Client: The target is a carboxypeptidase regulatory-like domain-containing protein from Pseudomonadota.

Target sequence: MLVAAGLLSVASGMQQATTAQGQKYVSGGVSDDERIEMQAQRDRYSLWVLTAASKSGAYLSNVQVVITDAQKKAVFDAPLDGPWLFVDLPLGRYTVQATYQGETQTRVTTIHPGDHHQAIFYFDTGDTTSVSLDTAPR

Starting nanobody, numbered sequentially: EVQLVESGGRLVRTGGSLRLSCAASGSTSDVITMGWFRQAPGKEREVVALIETQDGYAWHADFVKGRFTISRDNAKNTVYLQMNSLKPEDTAVYYCAALDIITSQYYWGQGTQVTVSS

Backbone model:
């Protein structure tokens, strides 16, 4: 009797799509190569969301991100497979909420012509998981 | 490569104030965050405060809120830590750190000793 415990691992990669309202986005940044590629195209997106552990600086996965417009309508609402989300939002005021392991942080940002906004969310709880830390004295 | 040079650590009395400085040089275009960590003898290094290099958004650990303030001079690529109402438990080596956007790893300075006497 063969017992196979198959874990279906969804390989992380850059995912390009559109929001329900038609805004382009890219998510990913799991590897250095993905981050280099996303960095090279980031000027196509008005908002750059990054998620990291506060102590180590290590990039996080599975952060839930919700972006709402000034009418409180969700324009993005999904867990991120990797640490980065770039989204091309129209001009306006947005609320960005990031939730990691029960902790929610909120930032308000206003998108202006020609500017790009970066929102980095730091989570203390990101340093209490099995995150590889290269910050200790050696 | 990014080089970080701290200055300003010294002996101060309880209740006193101190300002730390950190100048960044080298290839800083990929640095998205700078900040301050500290390490007391026999303890793990802990984050004190972080500041984003593009728009100056600052984050402070709960144990220093209201007492310490991080700030940045964009023209000089320098970050500061204003430390007020110092307590003996603030005694530590304070390290400047810079986060690389690509590798998600910190560059570190050499550290500057802060000692708070009763």
């Amino acid at each position: 009797m063969l017992v196979a415990a198959g874990l279906l691992s969804v390989a992380s990669g850059m995912q390009q799509a559109t929001t329900a309202q038609g805004q382009k986005y890219v998510s990913g940044g799991v590897s250095d190569d993905e981050r280099i590629e996303m960095q090279a195209q980031r000027d196509r997106y008005s908002l750059w969301v990054l998620t990291a552990a506060s102590k180590s600086g290590a990039y996080l996965s599975n952060v839930q991100v919700v972006i709402t417009d000034a009418q409180k309508k969700a324009v993005f609402d999904a867990p991120l497979d990797g640490p980065w989300l770039f989204v091309d939002l129209p001009l306006g005021r947005y609320t960005v909420q990031a939730t990691y392991q029960g902790e929610t942080q909120t930032r308000v940002t206003t998108i202006h012509p020609g500017d790009h906004h970066q929102a980095i969310f730091y989570f203390d709880t990101g340093d209490t998981t099995s995150v590889s830390l290269d910050t200790a004295p050696r | 490569e990014v080089q970080l040079v701290e200055s300003g650590g010294r002996l101060v009395r309880t209740g006193g104030s101190l300002r730390l400085s950190c100048a960044a040089s080298g290839s800083t275009s990929d640095v998205i965050t700078m900040g301050w960590f500290r390490q007391a003898p026999g303890k793990e290094r802990e984050v004190v405060a972080l500041i984003e290099t593009q728009d100056g958004y600052a984050w402070h650990a709960d144990f220093v809120k209201g007492r310490f303030t991080i700030s940045r001079d964009n023209a000089k690529n320098t970050v500061y830590l204003q430390m007020n109402s110092l307590k003996p438990e603030d005694t530590a080596v304070y390290y400047c750190a810079a986060l690389d956007i690509i590798t998600s790893q910190y560059y570190w300075g050499q550290g500057t000793q802060v000692t708070v006497s009763s």

Consultant: Every structure and outcome here reflects how a prediction model sees the interface, and none is a laboratory measurement.

Client: The first trial makes S104R and Y106F in the binder's CDR3. What happens?

Consultant: The pair is predicted to be very damaging. In the starting design, our template, S104 rests against target A58 and Y59, while Y106 lies on target S56 and G57 and hydrogen bonds to the backbone of S54. The variant cannot be placed reliably. Arginine may be too large for the serine's space, but this trial cannot separate the swaps.

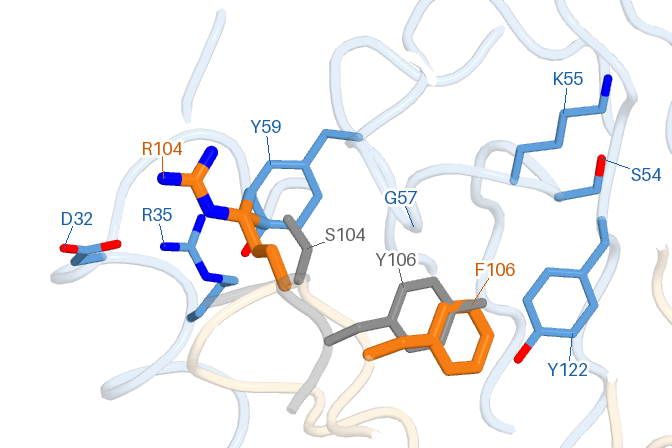
Binder S104R and Y106F near target R35, S54, G57 and Y59, with old side chains gray, new ones orange and target residues blue. In every panel, a dashed line is a polar contact in that particular model; the discussion ignores those that don't recur across predictions.

Client: What about E52K in CDR2 with Y106P?

Consultant: Predicted binding is greatly reduced, and no dependable binding mode emerges. Binder E52 normally forms a salt bridge with target R107 and hydrogen bonds to the backbone of target I120. Lysine would bring like charges together, while proline would remove the aromatic ring at 106 and constrain the loop. Either could be responsible.

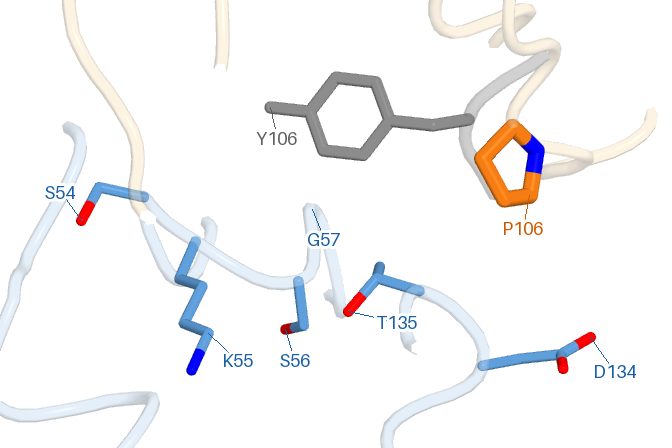
Binder Y106P, laid onto the template's pose, near target S54, K55, S56 and G57.

Client: How does I101F in CDR3 fare?

Consultant: It is disfavored by the calculation. Binder I101 nestles against target Q39, L50 and W84, and its backbone hydrogen bonds to target Y59. Phenylalanine is also hydrophobic, but its broad, rigid ring may fit poorly there. The variant's placement is too uncertain to confirm that.

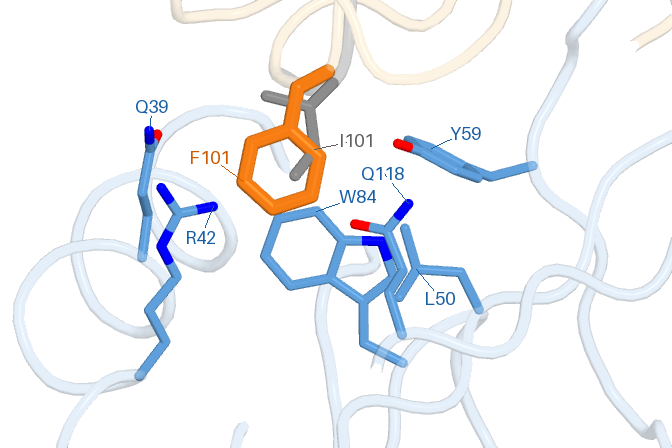
Binder I101F beside target Q39, L50, Y59 and W84.

Client: What does S104Q do?

Consultant: The predicted effect is negative. The small serine sits against target A58 and Y59, whereas the glutamine variant has no trustworthy position on the target. Both side chains are polar, so the extra length is a plausible cause.

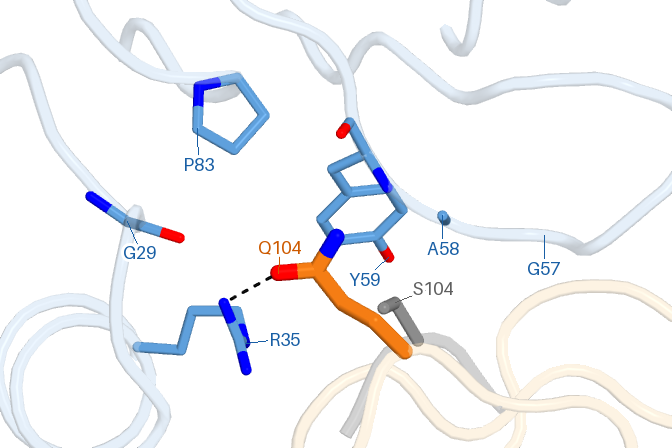
Binder S104Q near target R35, A58 and Y59.

Client: And S104V, at the same position?

Consultant: It is predicted to destabilize the complex severely, again leaving no reliable contacts to inspect. Valine branches close to the backbone and lacks a hydroxyl. Taken with glutamine, it suggests that the spot beside target A58 and Y59 suits a residue that is both small and polar.

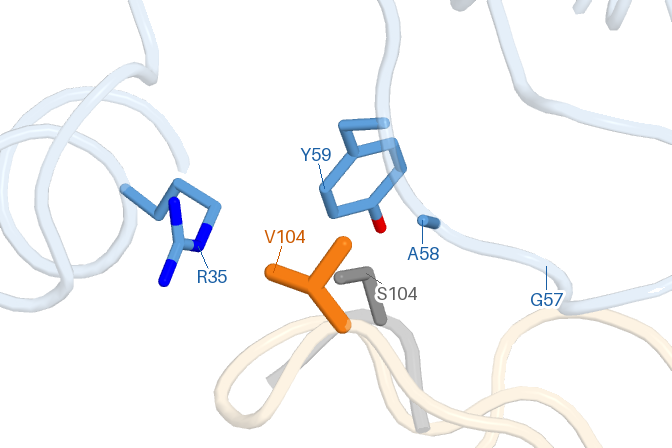
Binder S104V near target G57, A58 and Y59.

Client: What follows from W59T in the binder's CDR2?

Consultant: Predicted binding is greatly improved, and W59T enters the template. Neither tryptophan nor threonine keeps a consistent contact with the target, so local contacts do not explain the gain. Elsewhere in CDR2, Q54 acquires a hydrogen bond to the backbone of target Q118. Removing the bulky ring may let the loop settle differently.

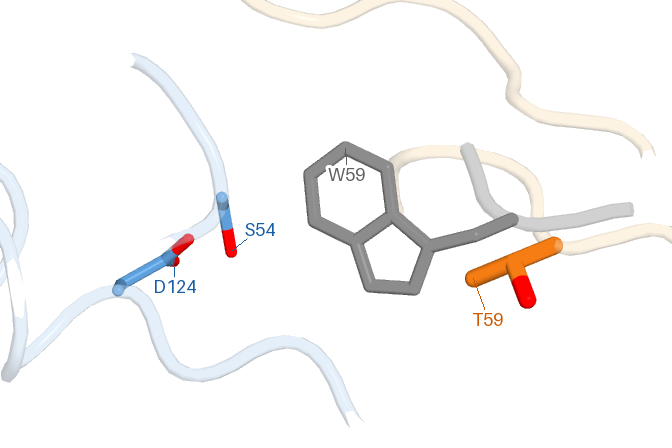
Binder W59T with target S54 and D124.

Client: How does I101W compare with that template?

Consultant: It is strongly disfavored by the calculation. Tryptophan retains the isoleucine's contacts with target Q39, L50, W84 and Y59 and also reaches R42 and F86, while neighboring binder I102 loses touch with target D32. As with phenylalanine, a large ring may be awkward to accommodate. Touching more residues need not mean fitting better.

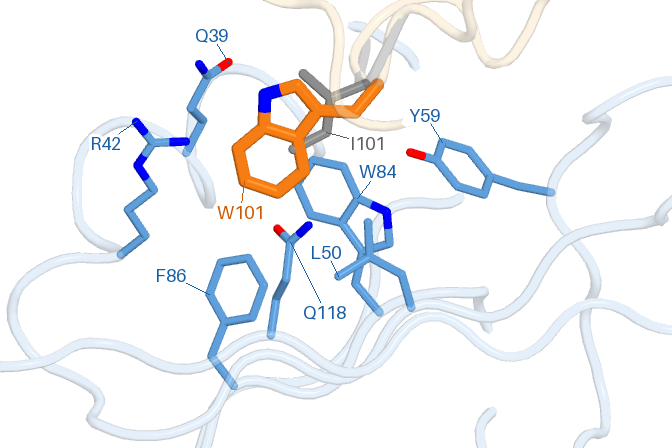
Binder I101W among target Q39, R42, L50, W84 and F86.

Client: What about I102Y, one residue along?

Consultant: Predicted binding is reduced. Binder I102 leans on target D32, R35 and I36, in and beside a helix. Tyrosine keeps the hydrogen bond from its backbone to R35 and the I36 contact, but trades packing against D32 and R35 for Q39. The compact aliphatic side chain seems to match this surface better.

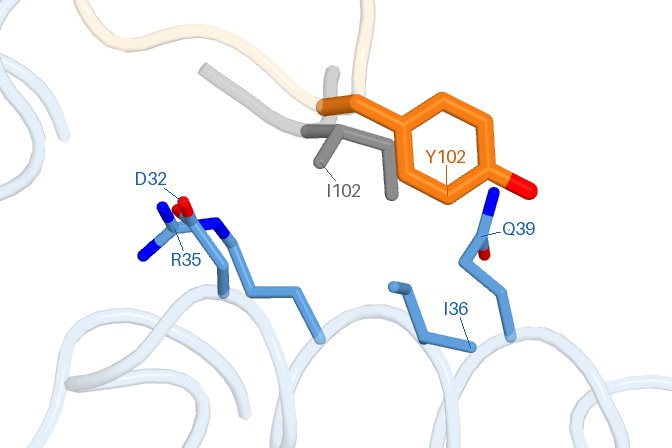
Binder I102Y beside target D32, R35, I36 and Q39.

Client: What happens with D100V and Q105G together in CDR3?

Consultant: The pair is predicted to be advantageous, and both swaps join the template. Binder position 100 only grazes target Y59, before and after. Binder Q105 has no persistent partner, but G105 forms a hydrogen bond with target G57, backbone to backbone. Binder S104 gains a hydrogen bond to the backbone of target Y59, and binder I102 meets target Q39. Binder L99 shifts from target G57 to Y59, while framework V47 leaves target S54 and K55. Glycine may help the loop approach, though neither swap can be credited alone.

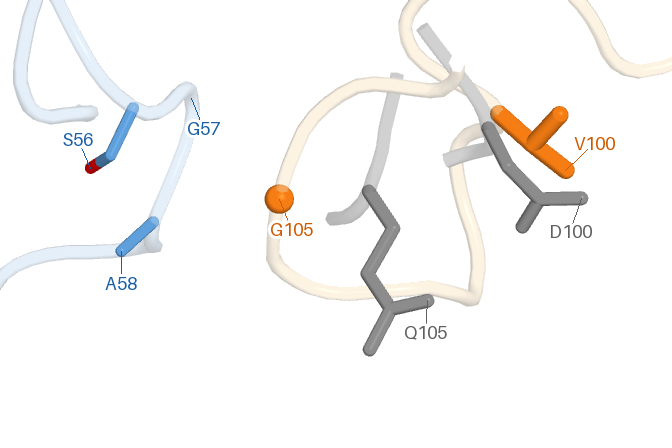
Binder Q105G and D100V with target S56, G57 and A58.

Client: And L99Q, in the same loop?

Consultant: It is predicted to stabilize the complex, so the template takes it up. Leucine simply rests on target Y59. Glutamine preserves that contact, lies against target G57, and hydrogen bonds to both the G57 backbone and target Y122. Binder Y106 also comes to touch Y122. The amide appears to satisfy polar groups that leucine cannot.

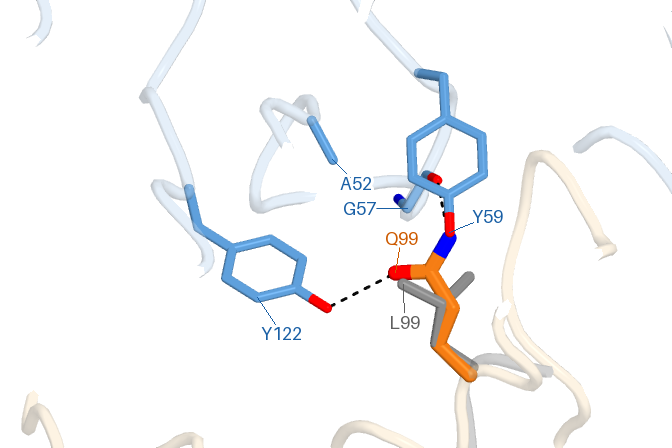
Binder L99Q among target A52, G57, Y59 and Y122.

Client: What is the effect of I101Q?

Consultant: Predicted binding is essentially unchanged, and the template keeps isoleucine. Glutamine gives up contact with target L50, retains W84 and the bond to Y59, and adds hydrogen bonds to target Q39, R42 and Q118. These may roughly offset the lost hydrophobic packing and the cost of taking an amide out of water.

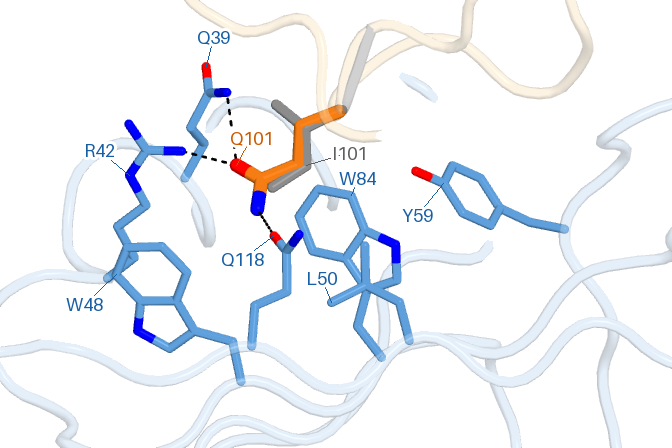
Binder I101Q among target Q39, R42, L50, W84 and Q118.

Client: How about E52F combined with Q99F?

Consultant: The predicted effect is strongly negative, with no credible arrangement of the complex. Phenylalanine can reproduce neither the salt bridge from binder E52 to target R107 nor the hydrogen bonds from binder Q99 to target G57 and Y122. Both losses could matter, but their shares are unknown.

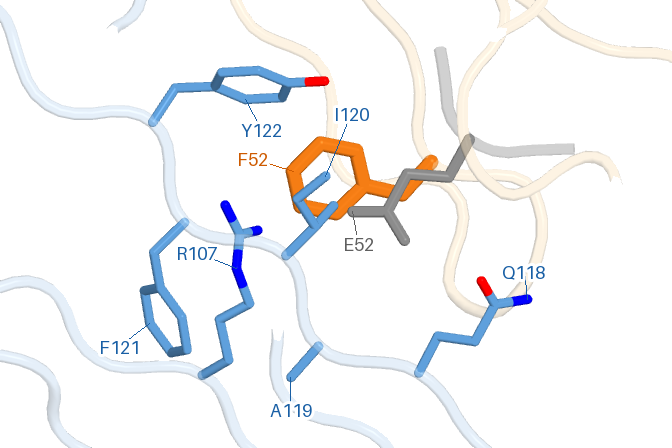
Binder E52F near target R107, I120 and Y122.

Client: What does Y107D do at the end of the binder's CDR3?

Consultant: It is predicted to be tolerated, without a gain, so the template stands. Neither residue engages the target in a lasting way, which may be why such a different side chain matters so little.

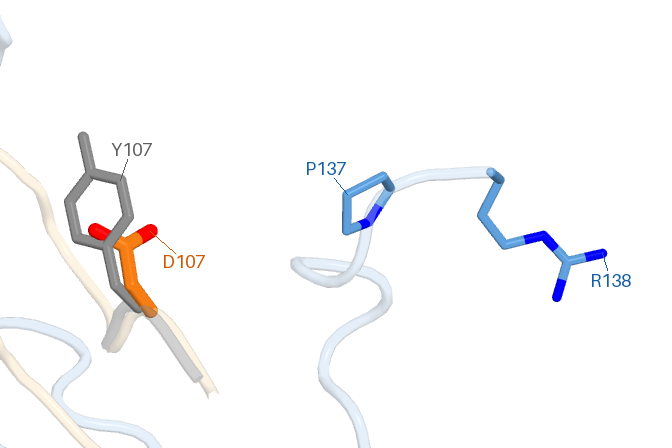
Binder Y107D with target P137 and R138.

Client: And Y106F by itself?

Consultant: The predicted effect is about neutral, and tyrosine stays. Removing the hydroxyl costs the hydrogen bond and packing with target S54. The ring still covers target K55, S56, G57 and Y122, and the main-chain bond to S56 survives, so the hydroxyl looks dispensable. This points toward S104R as the problem in the first trial, although the template has changed since.

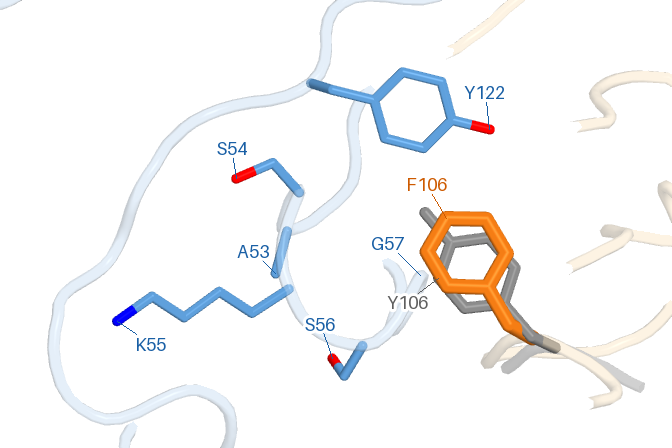
Binder Y106F beside target S54, K55, S56, G57 and Y122.

Client: What about Q54Y in CDR2 with Y107T?

Consultant: Predicted binding is much the same, and neither swap is kept. Binder Q54 hydrogen bonds to the backbones of target H116 and Q118 and touches H117 and Q118. Tyrosine loses those bonds but lies against H116 and Q118, which perhaps compensates. Binder position 107 again has no regular partner.

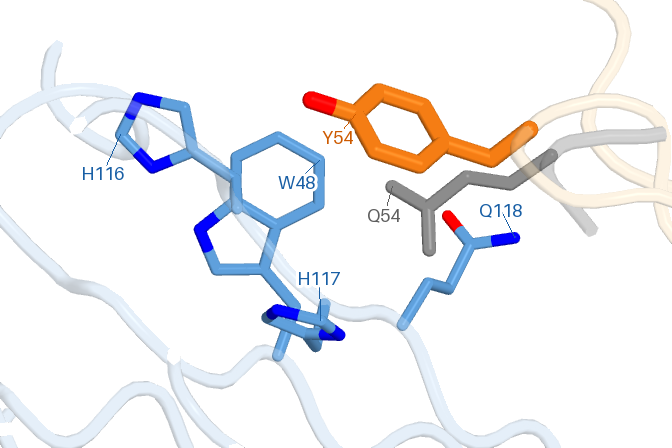
Binder Q54Y near target H116, H117 and Q118.

Client: Which design ranks highest overall?

Consultant: The template carrying W59T, L99Q, D100V and Q105G. Its predicted binding is greatly improved over the start, and its interface is modelled with confidence.

Its sequence: EVQLVESGGRLVRTGGSLRLSCAASGSTSDVITMGWFRQAPGKEREVVALIETQDGYATHADFVKGRFTISRDNAKNTVYLQMNSLKPEDTAVYYCAAQVIITSGYYWGQGTQVTVSS

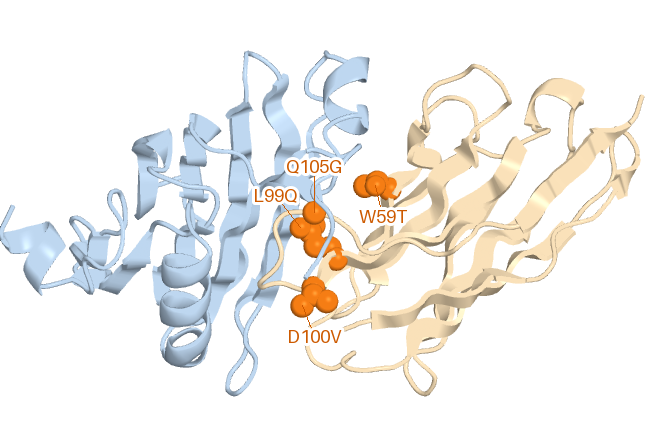
The whole final complex, with the target pale blue, the binder pale orange and the side chains changed by W59T, L99Q, D100V and Q105G as orange spheres.

Client: So what does this target want from a binder?

Consultant: The predictions favor a CDR3 that lies closely along target S54 to Y59 and hydrogen bonds to its backbone. On the binder, that means glutamine at 99, a small polar serine at 104 and an aromatic ring at 106, with G105 and V100 supported only as a pair. Isoleucine at 102 suits the target helix at R35 and I36, while either isoleucine or glutamine at 101 fits against target W84.

Outside CDR3, the favored design pairs binder E52 and D30 with target R107 and R42, respectively, and sets binder I32, T33 and L50 against the patch formed by target I120 and Y122. Threonine is much preferred to tryptophan at binder 59 despite lacking a steady contact. Binder 54 appears to accept glutamine or tyrosine, and 107 is permissive.

The calculations argue against aromatic bulk at binder 101 and 102, and against longer or branched residues at 104. Replacing E52, or placing phenylalanine at 99 or proline at 106, also looks risky, though that evidence comes only from paired swaps.